Biochemist: How does a nanobody hold a surface where hydrophobic side chains lie among charged ones, across helices and a β-strand? That is the problem posed by this site on ribonuclease HII from Pseudomonadota.

The target: MPQLPLFEMQTPGLIYAGVDEAGRGPLAGPVVAAAIVLYPDDPIVGVNDSKKLTERQRVKLFDEITRRAQSFAIAEATVHEIDTINILQASLLAMRRAVMAVYDQMKTQGQTLGRIHVDGNRCPDLNDPDAGFMECHALIGGDARDAAIASASILAKVTRDRLMLDMDKLYPQYEFAKHKGYPTARHRDLLIEFGACPEHRSSFAPVRAILSQSNQ

The starting nanobody: QLQLVESGGGLVQAGGSLRLSCTASGFTSAMGWFRQGPGKEREFVASIFWAFGITYYADSVKGRFTISRDNAKNTLYLQMNSLKSEDTAVYYCAAGGFILTKSGPIPFEDYYWGKGTRVTVSS

Structure prediction before any mutation:
Amino acid sequence: MPQLPLFEMQTPGLIYAGVDEAGRGPLAGPVVAAAIVLYPDDPIVGVNDSKKLTERQRVKLFDEITRRAQSFAIAEATVHEIDTINILQASLLAMRRAVMAVYDQMKTQGQTLGRIHVDGNRCPDLNDPDAGFMECHALIGGDARDAAIASASILAKVTRDRLMLDMDKLYPQYEFAKHKGYPTARHRDLLIEFGACPEHRSSFAPVRAILSQSNQ
Amino acid sequence: QLQLVESGGGLVQAGGSLRLSCTASGFTSAMGWFRQGPGKEREFVASIFWAFGITYYADSVKGRFTISRDNAKNTLYLQMNSLKSEDTAVYYCAAGGFILTKSGPIPFEDYYWGKGTRVTVSS
């Protein structure tokens, strides 16, 4: 077979973690990141382009990925952290938490994680006195180009979706189960009707506007 | 700031039962119980990660303690059965963000903590 598959490539024999996050855009809830090391000769079929998969397909792949991966970690940054350090830094913090957990797991297996591939254009700060140097490569569109990144995308998305279903039980008036906190027309209407709840990101403009109106 | 309020501690005879409660002031993705006995370091007891229904227990309490949560009330419970004198401790509720790994959830560090509730098991 002379041509590459749907992904541009997964580097054969190279040990690295794929990293992605979910939930930078929503008005509410945490941002979730995942890091994953796949076995080089155990490709997981159907992970590419996770945005086109149905929810049922993502959940099925989630179970397969977590079973077959050499190592993975899923971590979050909370709404409080997002409001304190901003959404970009909170996303990078969640990525760092996931990467460091995978680093530690790989170390207990006798292997040193020296390389990560991150979806997007930014790398998390990996300076840590307990870890060796890790080479970071940011790949724009990486979830369509790298199987480990695509797998991380599924782990982050499925996890965040489930957290928003749990949040819906605590704050049912906002219908988080339907929009997962994204700024849909429905979510904005509910924000106007009920005001913000503690899981709304007060640093985001639409939420700040609602909170400012209550201070009149 | 997330606030955690524990209740349900008290004096109980060995072999008895107690149920601890912890109410959180906001959403958390994971919660757990830790305890500190006289002259000992704080130790992990049990945790729960709701997104996947995963629970984890210290070996010393497996089969005797059950962790659970009422999501609508944002309240964590610890049902403690067959209590022993070595279970005497201040029990702390803990909550915060999560890290889930292939080996299970990582125990909490540097999270929000309640003030604790005292459990005394008399023989």

Structural biologist: Every structure and outcome here is a computed prediction, untested by experiment. Numbering runs sequentially along each chain, without an antibody scheme.

Biochemist: Would I regret ordering G97A with T101V and S103D?

Structural biologist: No, predicted binding improves, making this mutant the baseline. Binder positions 101 and 103 give up hydrogen bonds to target Q105, though valine still rests against it, and the new alanine only grazes the target. The benefit may be indirect: binder F49, F98 and L100 gain contacts with target L163, E76 and I74, respectively.

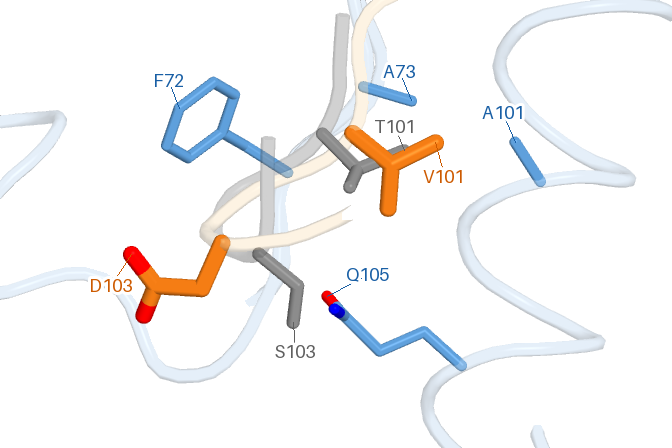
T101V and S103D near target A101 and Q105, with old side chains gray, new ones orange and target residues blue. Throughout, dashed lines are the polar contacts of just the one model drawn; only those that persist from model to model count as bonds in the text.

Biochemist: Might F52Y with I99F bind more poorly?

Structural biologist: Yes, far poorer binding is expected. The tyrosine adds hydrogen bonds to target T159, but binder F99 takes over target I74 and L163 from binder F98. Displacing that neighbor may be the cost.

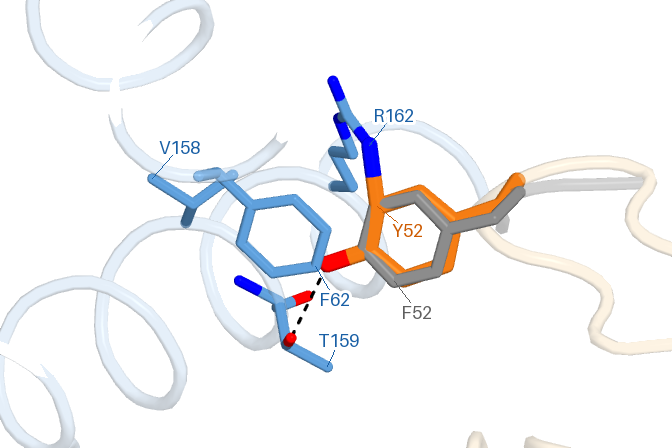
F52Y beside target F62, T159 and R162.

Biochemist: After A97S, V101T and D103N, does it bind more or less avidly?

Structural biologist: Less avidly, by prediction. Serine meets target E76 and the other two lie by target Q105, but binder F98 loses a backbone hydrogen bond to E76 and binder F49 leaves target L163. Those losses plausibly matter most.

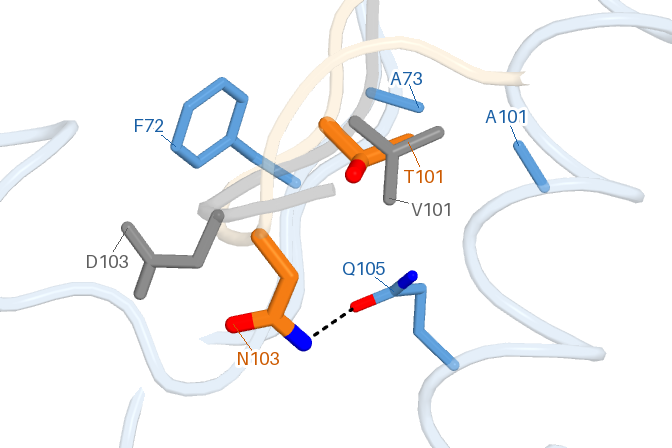
V101T and D103N near target A101 and Q105.

Biochemist: Is A51K bad news for binding?

Structural biologist: Yes, the prediction worsens. Alanine sits against target L163; lysine instead forms a salt bridge with target D166. However, binder R69 loses its own bridge to D166, and the lysine approaches positively charged target K169, so repulsion may spoil the exchange.

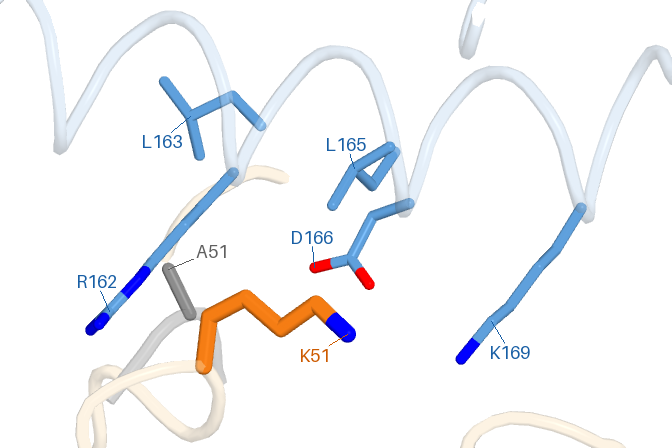
A51K among target R162, D166 and K169.

Biochemist: Do F27M and W50L make a weaker binder?

Structural biologist: Yes, a weaker one is predicted. Methionine keeps the ring's target partners, L163, D166, M167 and E199, while binder position 50 still only skims D166. The explanation may lie elsewhere, as binder F49 loses its packing and binder R69 its salt bridge.

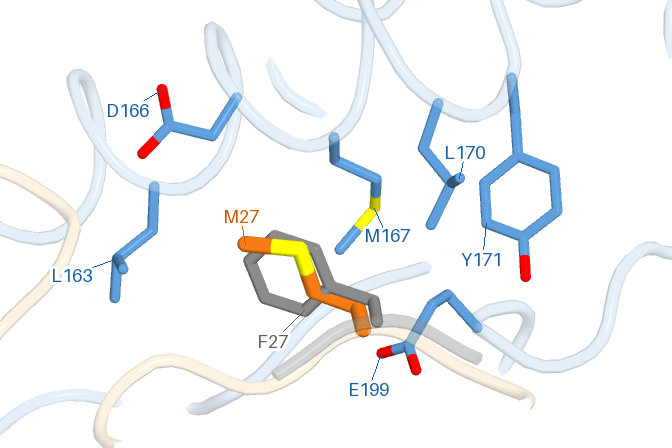
F27M beside target L163, M167 and E199.

Biochemist: Would W50E with F52L hurt the grip?

Structural biologist: No, the modelled grip improves, and this becomes the baseline. Leucine retains target F62 and T159 while releasing V158 and R162; glutamate, like tryptophan, hardly reaches the target. Binder R69 loses its salt bridge, but binder F27 gains target L170, and binder A51 and N71 engage target D166. Perhaps the smaller side chains let their neighbors settle closer.

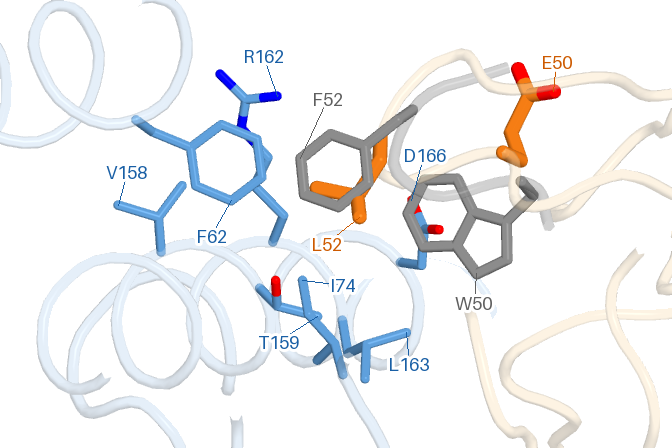
F52L and W50E with target F62, T159 and D166.

Biochemist: Is G96N with F98N an order I'd regret?

Structural biologist: Probably; computed binding gets worse. Binder position 96 has little contact either way, but binder F98 lies against target I74, A75, E76 and L163. Its replacement touches target R97 instead, suggesting that a small amide cannot fill the ring's hydrophobic seat.

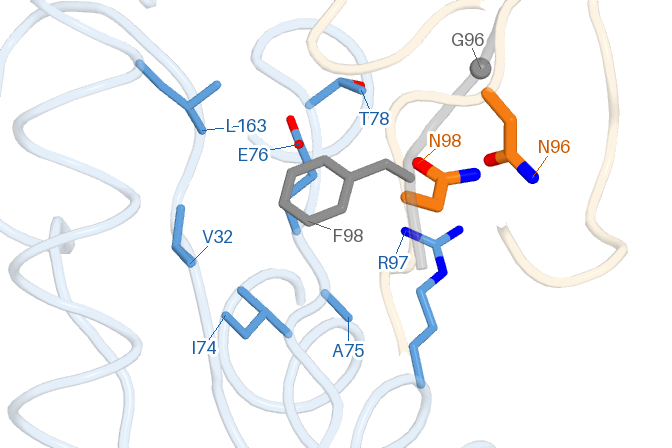
F98N and G96N near target I74, E76 and R97.

Biochemist: Should I expect poorer binding from A97L with E109I?

Structural biologist: No, predicted binding is similar, and the baseline stays. Leucine reaches target E76 and T78 more fully than alanine, while isoleucine largely gives up the glutamate's contact with target R97. Binder F27 and S29 also leave target L163, so gains and losses may cancel.

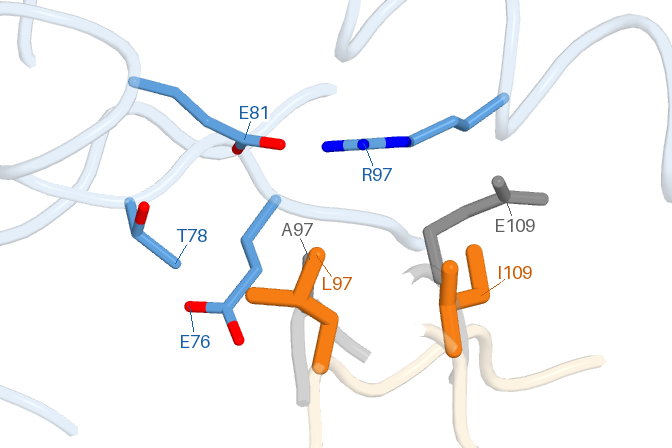
A97L and E109I near target E76, T78 and R97.

Biochemist: With I99M and V101T, is binding more or less avid?

Structural biologist: Less avid, as modelled. Methionine keeps target A75 and R97 and adds A101, but threonine makes only glancing contacts, and binder L100 stops packing against target I74. The loop may fit the strand less snugly.

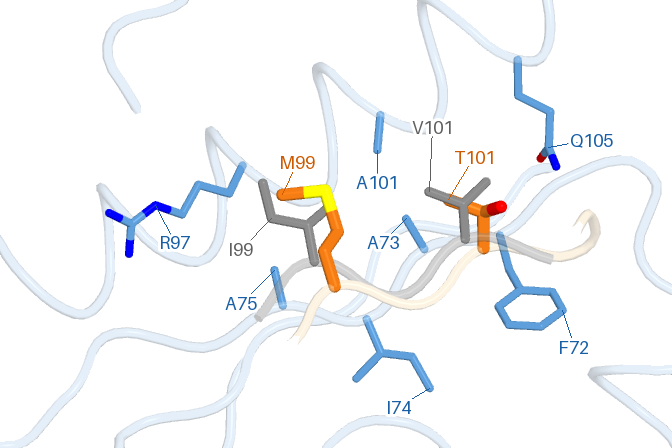
I99M and V101T with target I74, A75, R97 and A101.

Biochemist: Does P105R spell bad news?

Structural biologist: No, the prediction is good news, and this mutant becomes the baseline. Neither proline nor arginine steadily touches the target, and binder K102 loses hydrogen bonds to target R67 and Q105. The contacts don't explain the gain.

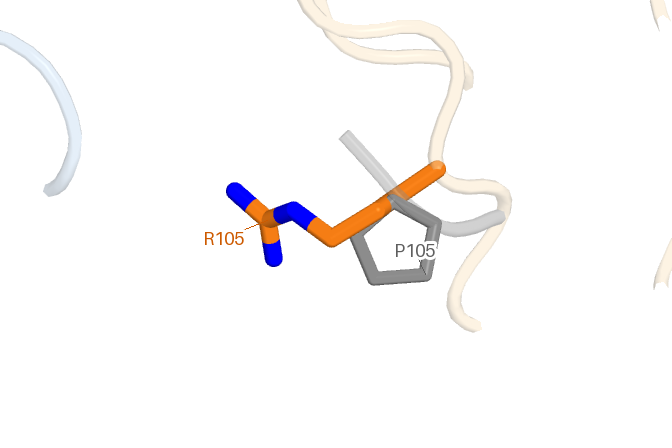
P105R, with no target residue close enough to draw.

Biochemist: Do F49I and L52H weaken the binder?

Structural biologist: Yes, computed binding is weaker. Histidine adds hydrogen bonds to target T159 and R162, but isoleucine loses the phenylalanine's hold on target T159 and L163. The polar gains apparently cannot repay the lost packing.

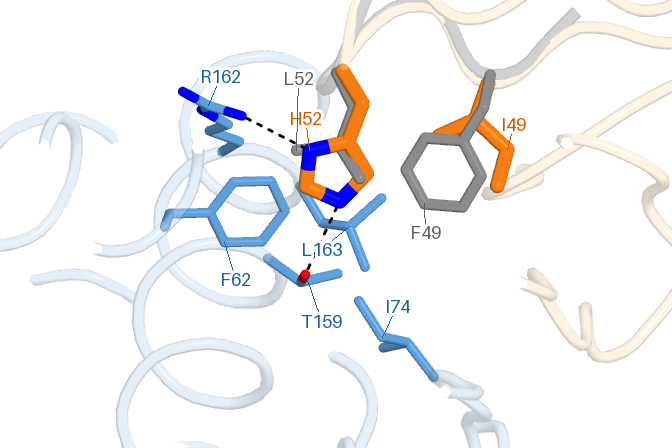
L52H and F49I near target T159, R162 and L163.

Biochemist: Would F98L loosen the grip?

Structural biologist: Yes, a large loss is predicted. Leucine merely brushes target I74 and A75, without the packing against target L163 or backbone bonds to target E76. This lone mutation suggests that hydrophobicity is insufficient without the ring's size and shape.

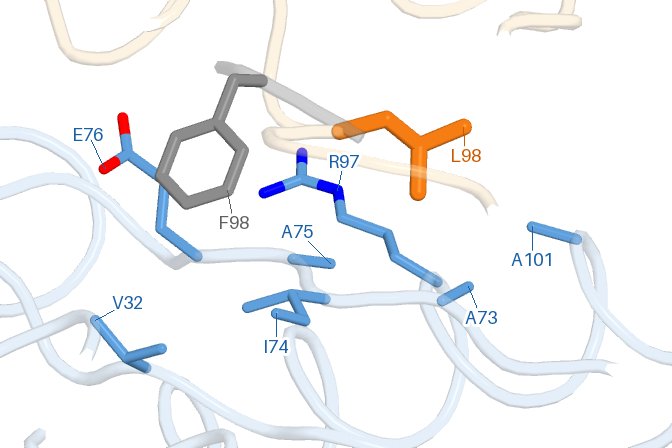
F98L beside target I74, A75 and E76.

Biochemist: Would I be sorry to order F27K with F49V?

Structural biologist: Probably; predicted binding falls sharply. Lysine makes a salt bridge with target D166 but loses the ring's contact with target M167, while valine leaves target T159 and L163. Removing both rings likely strips too much hydrophobic contact from this helix.

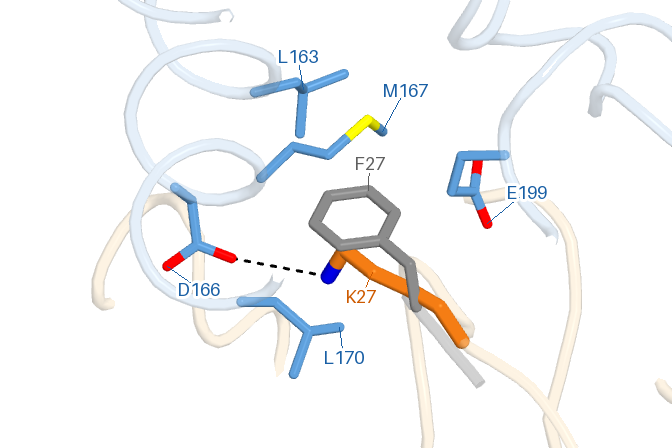
F27K among target D166, M167, L170 and E199.

Biochemist: Might F49W bind more poorly?

Structural biologist: Yes, much poorer binding is expected. Phenylalanine rests on target T159 and L163, whereas tryptophan finds no stable contact. Since smaller isoleucine and valine also lose contact, I infer a need for a particular shape.

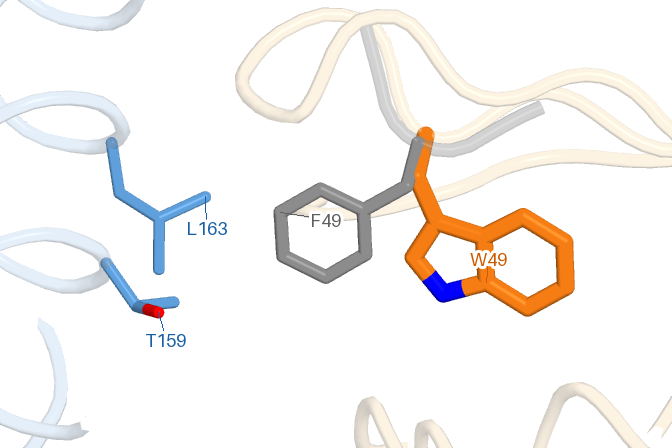
F49W with target T159 and L163.

Biochemist: After F98N and E109D, does it bind more or less avidly?

Structural biologist: Far less avidly, the prediction says. Asparagine keeps a backbone bond to target E76 but loses target I74, A75 and L163, and binder L100 stops packing on I74. Aspartate loses target R97, perhaps because it is shorter than glutamate.

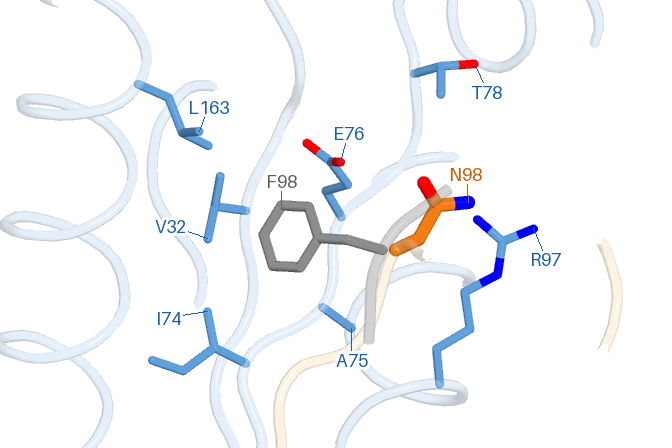
F98N near target I74, E76 and L163.

Biochemist: Which design comes out best overall?

Structural biologist: The one carrying W50E, F52L, G97A, T101V, S103D and P105R. It is predicted to bind far better than the start, with a confidently modelled interface.

Its sequence: QLQLVESGGGLVQAGGSLRLSCTASGFTSAMGWFRQGPGKEREFVASIFEALGITYYADSVKGRFTISRDNAKNTLYLQMNSLKSEDTAVYYCAAGAFILVKDGRIPFEDYYWGKGTRVTVSS

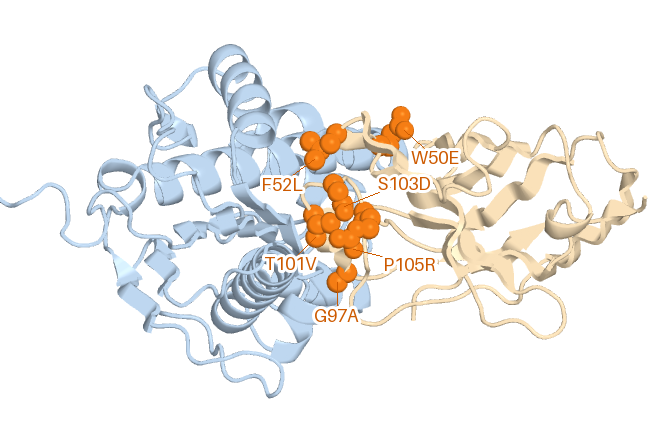
The final complex, with the target pale blue, the binder pale orange and side chains differing from the start as orange spheres.

Biochemist: What does this target want from a binder?

Structural biologist: The predictions favor phenylalanine at binder positions 49 and 98, both against target L163, and backbone pairing of binder F98, L100 and K102 with target E76, I74 and F72. They prefer small alanine to lysine at binder position 51 and, for unclear reasons, arginine to proline at 105. Binder F27 and L52 along the helices, and I99 and V101 in the strand-binding loop, are also favored, though only on evidence from combined mutations. Avoid resizing the rings at 49 and 98, or trading hydrophobic packing for an extra hydrogen bond or salt bridge.